Student: Which surface of the target, a single-stranded DNA-binding protein from Bacillota, does this nanobody cover?

The target sequence is: MENNHVELKGTLTRNIEVSKSQKGNSFTKFTLKCLRDDQGTRFDYVGCIAFSEIAEELEKVGTSNTKFKIIGNLQTSSYKKDDQKIYSMNVVVESFELSNE

The starting nanobody is: EVKLVESGGGLVQPGGSLRLSCAASGFDIYTYRMAWYRQTPGKQRDLVADIVGDKYINYGDSVKGRFTISRDNTKNTVYLQMNSLKPEDTAVYYCTARKYMYDRYRPAPESWGQGTQVTVSS

Predicted structure:
């Protein structure tokens, strides 16, 4: 999307696991460990979500330490905990490719 | 430039074995779907086996248990070990490569080698 576009490279922190929603749709939530600095000492741990065939294709190859380049968009969600609204932000994956960088 | 060179084909008796090699240059085979296809004259190309990443391997039904796909990332080479060969395995075998990616609007291009002939006859 022109107004909401994210490109990341990073490393999986665990194996991809695909879940089914109550409606039977495939999805996976995962964390991508992204390098922040050129010294290799700081990282961002970015929450990502993939749906349907994207989730299934990621599961075929995605193990701990697998590297991906992803393109997606930022989406927020919220839930209540102890009468407080908690916000989270994730990258929703639109496309990906395997990387070894 | 993506380049694929197959070798190891030849004439073999039924029950014999052959090992095909596909040497790749211009890209890292780890990030690609590497596959073997075969074609007999007048027929469509059939998937024999493919390999992606660390855990994905798939075989065509007619070769399961007899053929093994593998790769050596340090030599940038994919192999097909063919055992218990039958006359119906006679074909030109092609190595293929396609970057492993998902993009709804941009299909990954697939590269093909020139092929290597395998002939199984008594």
């Amino acid at each position: 999307m022109e107004n909401n576009h994210v490109e990341l490279k990073g490393t999986l922190t665990r194996n991809i696991e695909v879940s089914k929603s109550q409606k039977g749709n495939s999805f996976t939530k995962f964390t991508l460990k992204c390098l922040r600095d050129d010294q290799g000492t700081r990282f961002d741990y970015v929450g990502c979500i993939a749906f349907s065939e994207i989730a299934e294709e990621l599961e075929k190859v995605g193990t701990s330490n697998t590297k991906f380049k992803i393109i997606g968009n930022l989406q927020t969600s919220s839930y209540k905990k102890d009468d407080q609204k908690i916000y989270s932000m994730n990258v929703v994956v639109e496309s990906f490719e395997l990387s070894n960088e | 430039e993506v380049k694929l060179v197959e070798s190891g084909g030849g004439l073999v008796q039924p029950g014999g074995s052959l090992r095909l090699s596909c040497a790749a240059s211009g890209f890292d085979i780890y990030t690609y779907r590497m596959a073997w296809y075969r074609q007999t004259p007048g027929k469509q190309r059939d998937l024999v086996a493919d390999i992606v990443g660390d855990k994905y391997i798939n075989y065509g039904d007619s070769v399961k248990g007899r053929f093994t796909i593998s790769r050596d990332n340090t030599k940038n080479t994919v192999y097909l070990q063919m055992n218990s060969l039958k006359p119906e395995d006679t074909a030109v075998y092609y190595c293929t490569a396609r970057k492993y990616m998902y993009d709804r609007y941009r299909p990954a291009p697939e590269s093909w080698g020139q092929g290597t002939q395998v002939t199984v006859s008594s």

Tutor: It covers a helix running through target E53 to V61, the loop after it, and a strand from E94 to L98 that leads into S99 and N100. The binder's CDR3 lies along the strand and reaches the helix, CDR2 meets the helix's end, and CDR1 sits where the strand becomes a loop. Numbering is sequential along each chain and follows no antibody scheme. All structures and binding outcomes here are predictions, with no measurements behind them.

Student: What does the first trial, Y100->H in the binder's CDR3, do?

Tutor: It is predicted to destabilize the complex. Binder Y100 hydrogen bonds to target E57 and its backbone, rests against V61, F96 and L98, and pairs backbones with L98. The histidine variant cannot be placed reliably, but its smaller, more polar ring may bridge helix and strand less well. The starting design remains the incumbent, our best so far.

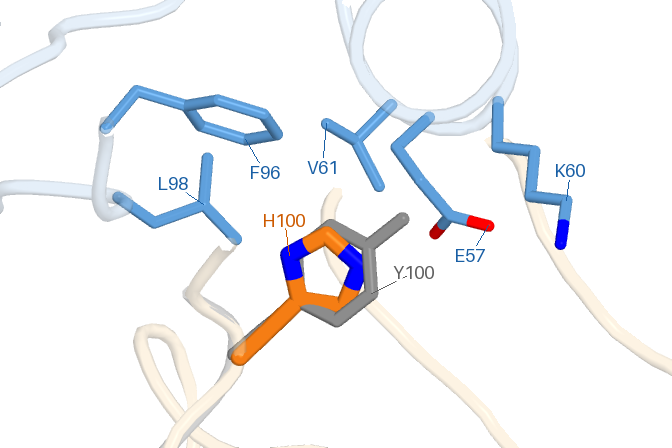
Binder Y100->H near target E57, V61, F96 and L98, with the old side chain gray, the new one orange and target residues blue. Dashes in these pictures mark polar contacts in a single prediction; the text goes by what most predictions agree on, which may be fewer bonds.

Student: How about Y100->M with Y102->I?

Tutor: Expect a much weaker binder. Binder Y102 lies against target E53, I54 and F96, with hydrogen bonds to E53 and, backbone to backbone, F96. No dependable arrangement emerges for the variant. Losing both rings plausibly leaves hydrophobic surface uncovered, though their effects cannot be separated.

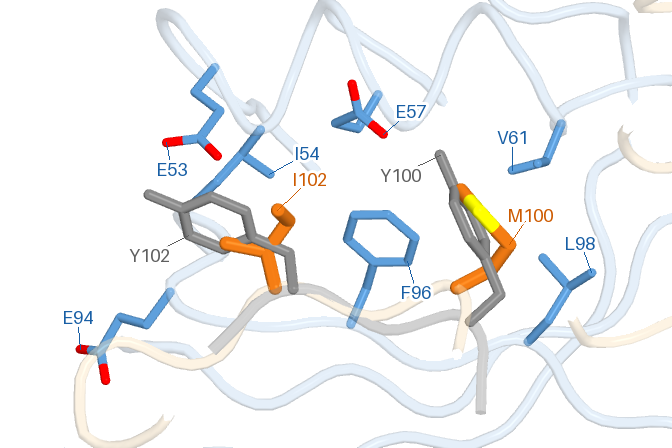
Binder Y100->M and Y102->I beside target E53, I54, E57, V61, F96 and L98.

Student: And M101->S with R104->P, also in CDR3?

Tutor: This pair is predicted to stabilize the complex and becomes the incumbent. Serine keeps methionine's contact with target E97, while proline grazes target E94 where arginine has no steady partner. Binder K99 also gains a hydrogen bond to the backbone of target L98. The loop may sit better along the strand, but neither mutation can take sole credit.

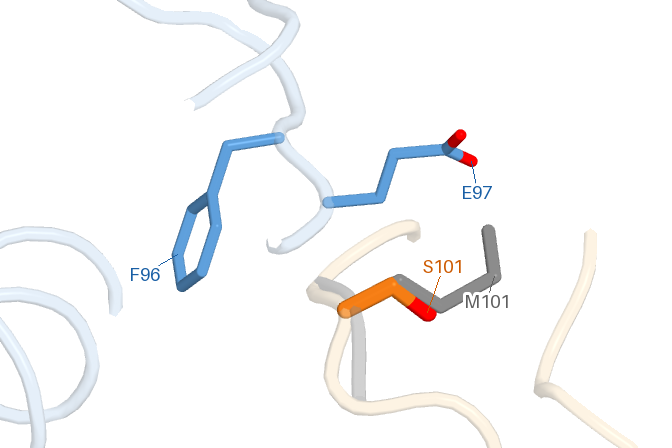
Binder M101->S beside target F96 and E97.

Student: What comes of adding K55->L and Y102->V?

Tutor: They are predicted to destabilize the complex severely. In the incumbent, CDR2's K55 hydrogen bonds to the backbone of target E59 and touches K60, V61 and T63, while binder Y102 still covers target E53, I54 and F96. The variant's placement is uncertain. Leucine has no polar tip and valine lacks tyrosine's reach, so either could be responsible.

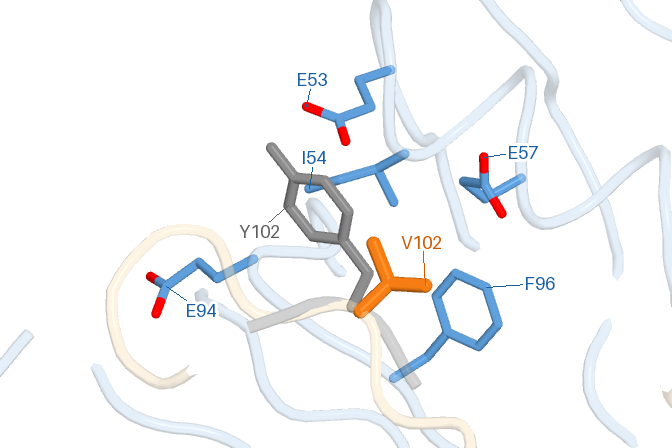
Binder Y102->V near target E53, I54 and F96.

Student: What about G53->W in CDR2 together with Y102->I?

Tutor: That design is expected to be a far weaker binder, and it has no trustworthy bound model. Binder G53 just brushes target V61 and L98, so tryptophan might crowd them. Yet losing the binder's Y102 ring from target I54 and F96 could be enough by itself.

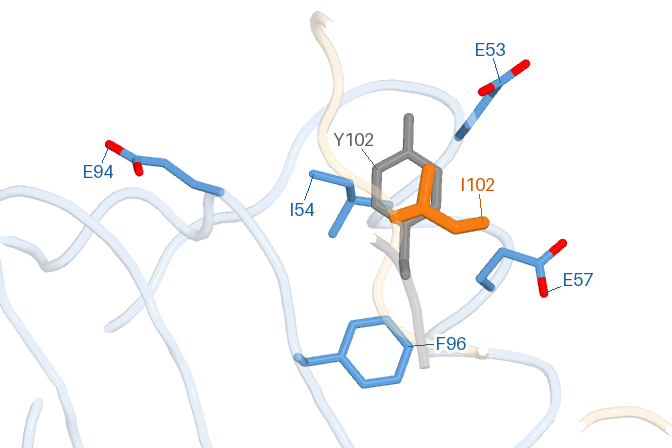
Binder Y102->I with target E53, I54, E57 and F96.

Student: Suppose the mutations are Y102->R and D103->Y.

Tutor: A large destabilization is predicted. Binder D103 sits against target S95, beside the patch under binder Y102, and the new contacts cannot be assigned with confidence. Arginine might seem suited to acidic target E53, but this pairing apparently cannot replace the original fit, even with a tyrosine one position along.

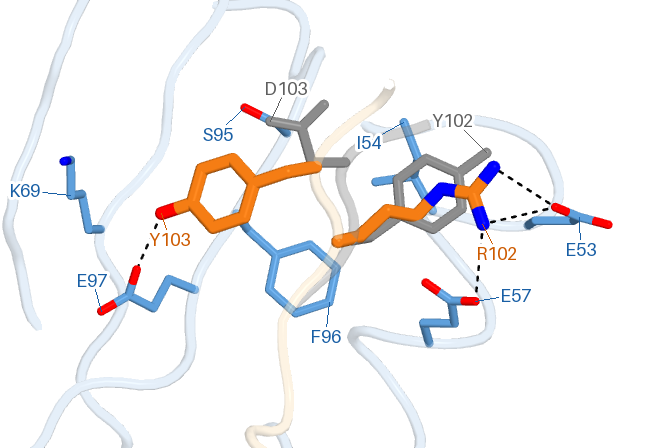
Binder Y102->R and D103->Y near target E53, I54, S95 and F96.

Student: How does S101->M with D103->N fare?

Tutor: It is expected to give a weaker binder, so the incumbent stands. Binder position 101 still touches target E97, and position 103 still touches target S95. Those contacts do not explain the decline or show which mutation causes it.

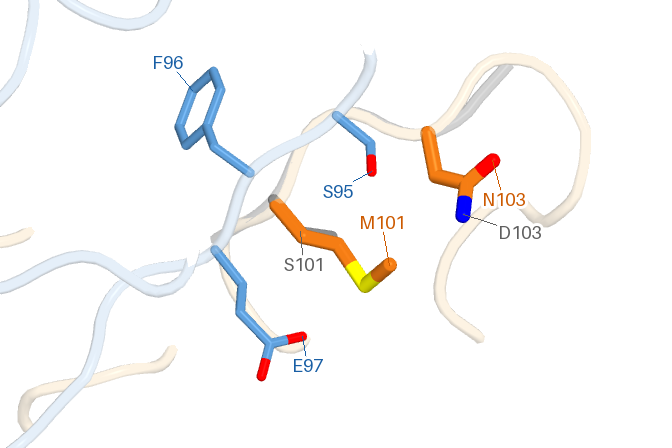
Binder S101->M and D103->N along target S95, F96 and E97.

Student: In CDR1, what does T31->F do?

Tutor: This mutation alone is predicted to destabilize the complex greatly. Binder T31 nestles against target L98, S99 and N100. The phenylalanine variant has no clear placement, and I would infer that the ring fits poorly in a space suited to compact threonine.

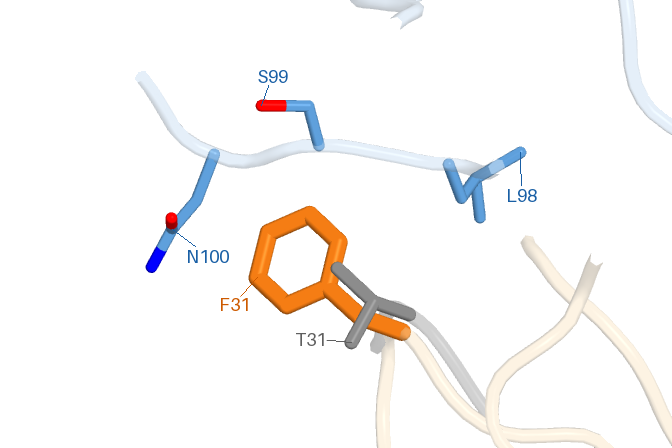
Binder T31->F beside target L98, S99 and N100.

Student: And D28->S in CDR1 with Y56->Q in CDR2?

Tutor: A much weaker binder is expected. Binder D28 hydrogen bonds to target N100, and binder Y56 leans on target K60. Shorter, uncharged serine may miss that bond, and glutamine offers no ring, but without a reliable structure the blame stays unassigned.

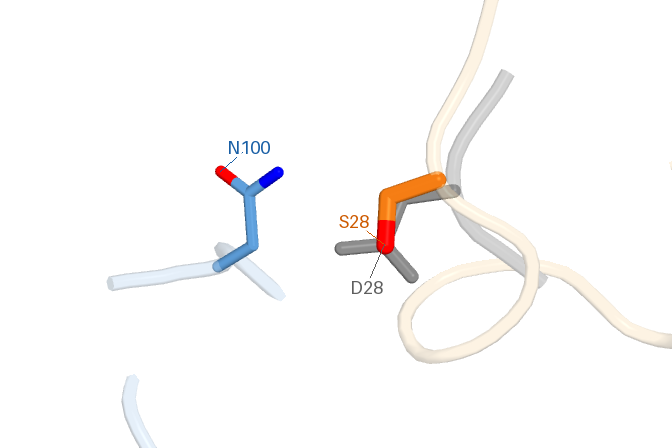
Binder D28->S next to target N100.

Student: What happens in the trial of Y30->V and Y102->T?

Tutor: Together they are predicted to destabilize the complex sharply, leaving its geometry uncertain. CDR1's Y30 only skims target L98, S99 and N100, whereas binder Y102 is seated on target E53, I54 and F96. That makes the small threonine at 102 the likelier culprit, although Y30 could help shape its own loop.

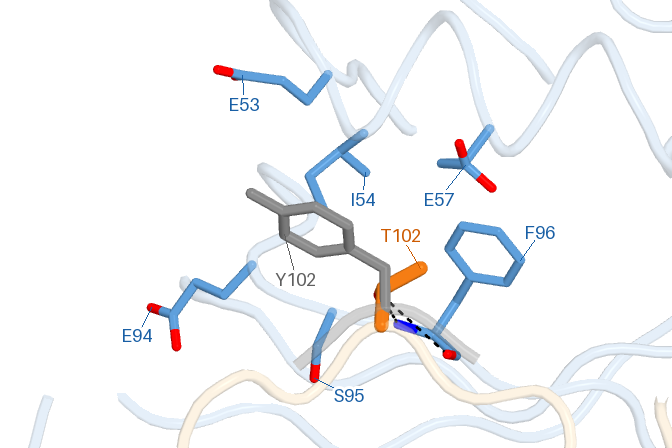
Binder Y102->T near target E53, I54, S95 and F96.

Student: What about V52->A in CDR2?

Tutor: The result is expected to be a stronger binder and becomes the incumbent. Valine presses against target V61, while alanine only grazes it. Less contact does not obviously explain a gain. Perhaps the smaller side chain lets neighboring binder residues settle against the helix.

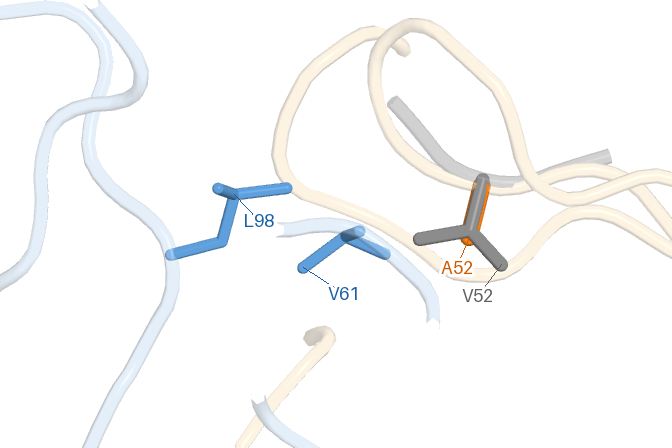
Binder V52->A near target V61 and L98.

Student: On that background, what do D103->N and P104->R do?

Tutor: They are predicted to stabilize the complex, and both carry forward. Asparagine keeps the contact with target S95, while the restored arginine gives up proline's light touch on target E94. Removing a negative charge and adding a positive one may suit the nearby acidic target residues E94 and E97. However, D103->N also appears in the earlier losing pair with S101->M, so its own contribution is unresolved.

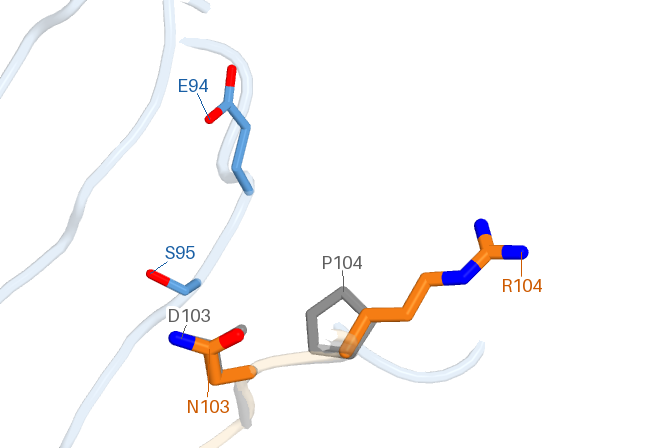
Binder D103->N and P104->R beside target E94 and S95.

Student: How does Y100->N compare with this incumbent?

Tutor: It is expected to be a far weaker binder, with no well-defined position on the target. Asparagine can form hydrogen bonds, but it is probably too short to reach target E57 while covering V61, F96 and L98. As with histidine, polarity seems a poor substitute for tyrosine's large ring and hydroxyl.

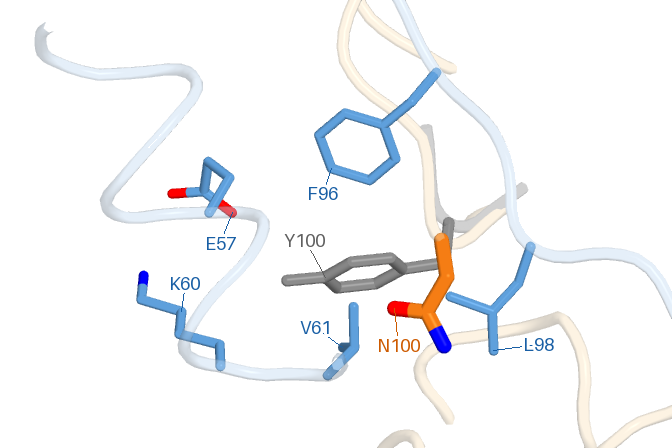
Binder Y100->N among target E57, V61, F96 and L98.

Student: And Y56->V by itself?

Tutor: Predicted stability is essentially unchanged, so the incumbent keeps Y56. Valine loses the contact with target K60, and binder K55 loses both its hydrogen bond to the backbone of target E59 and its contact with T63. These interactions therefore appear dispensable in this setting.

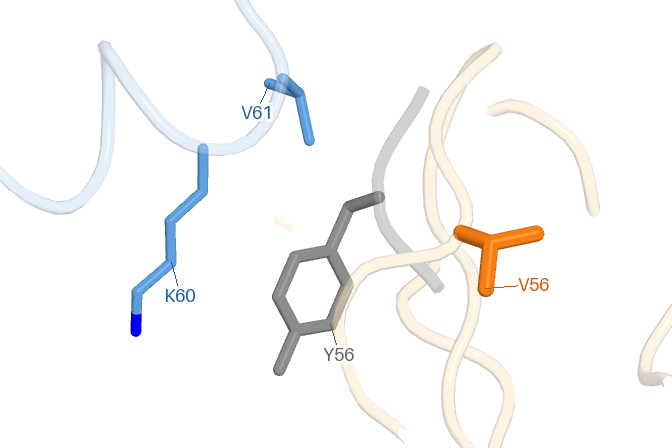
Binder Y56->V near target K60 and V61.

Student: What follows from D28->R with T31->Q?

Tutor: The pair is predicted to destabilize the complex substantially. Arginine loses aspartate's hydrogen bond to target N100. Glutamine makes its own bond to N100 and still touches S99, but leaves L98. Binder K99 loses its bond to the backbone of target L98, and binder K55 leaves target V61, although binder D54 gains a hydrogen bond to target T63. The new bonds apparently do not repay the losses.

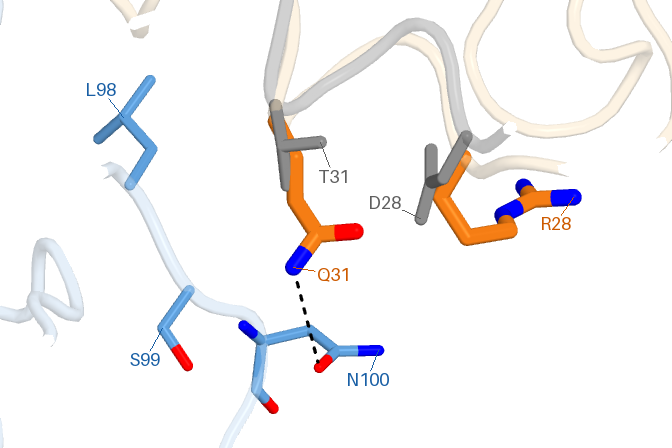
Binder D28->R and T31->Q beside target L98, S99 and N100.

Student: What does S101->L do?

Tutor: It is expected to make a much weaker binder. Leucine touches target E97 as serine does. Binder K99 trades its packing against E97 for a salt bridge and loses its hydrogen bond to the backbone of target L98, while binder D54 gains one to target T63. Bulk at 101 may shift the loop along the strand, which also fits methionine's presence on the losing side of both earlier comparisons.

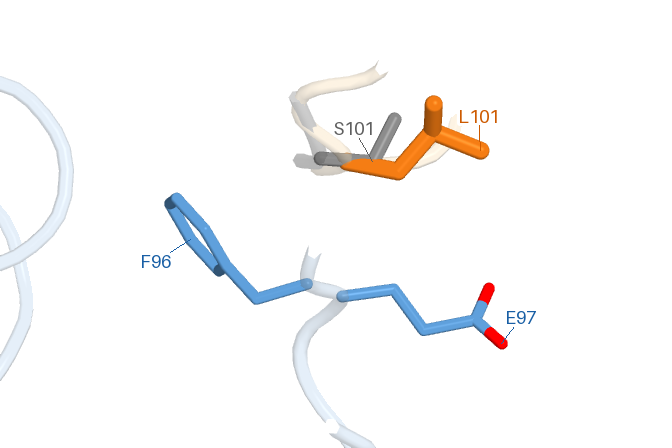
Binder S101->L next to target F96 and E97.

Student: Which design is best overall?

Tutor: The incumbent carrying V52->A, M101->S and D103->N, with position 104 back to arginine. Its interface is modelled with confidence, and it is expected to be a far stronger binder than the start.

Its sequence is: EVKLVESGGGLVQPGGSLRLSCAASGFDIYTYRMAWYRQTPGKQRDLVADIAGDKYINYGDSVKGRFTISRDNTKNTVYLQMNSLKPEDTAVYYCTARKYSYNRYRPAPESWGQGTQVTVSS

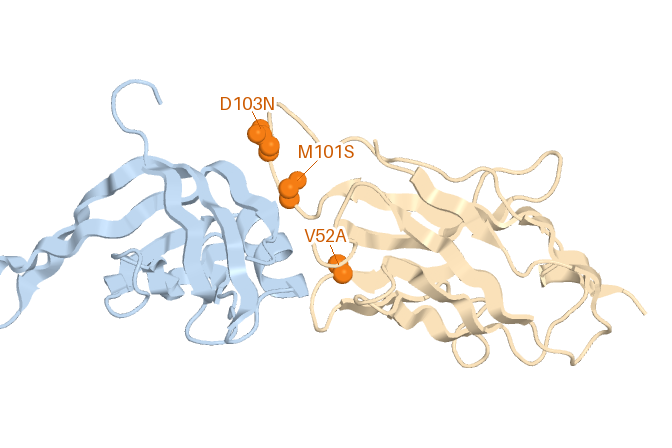
The whole final complex, with the target pale blue, the binder pale orange, and binder A52, S101 and N103 as orange spheres.

Student: So what does this target want from a binder?

Tutor: The predictions favor a CDR3 that pairs its backbone with target F96 and L98 and lays tyrosines 100 and 102 between strand and helix. There they cover target I54, V61, F96 and L98 and hydrogen bond to E57 and E53. Every replacement of either loses, although Y102 only ever changes alongside another residue.

Around that core, they favor compact side chains at binder positions 31, 52 and 101, with binder K99 reaching the backbone of target L98. Paired mutations also support keeping binder D28 opposite target N100, and binder N103 together with R104, while position 56 tolerates valine. They argue against shrinking the two central tyrosines, adding bulk at 31 or 101, or trading a close fit along the strand for an extra hydrogen bond or salt bridge.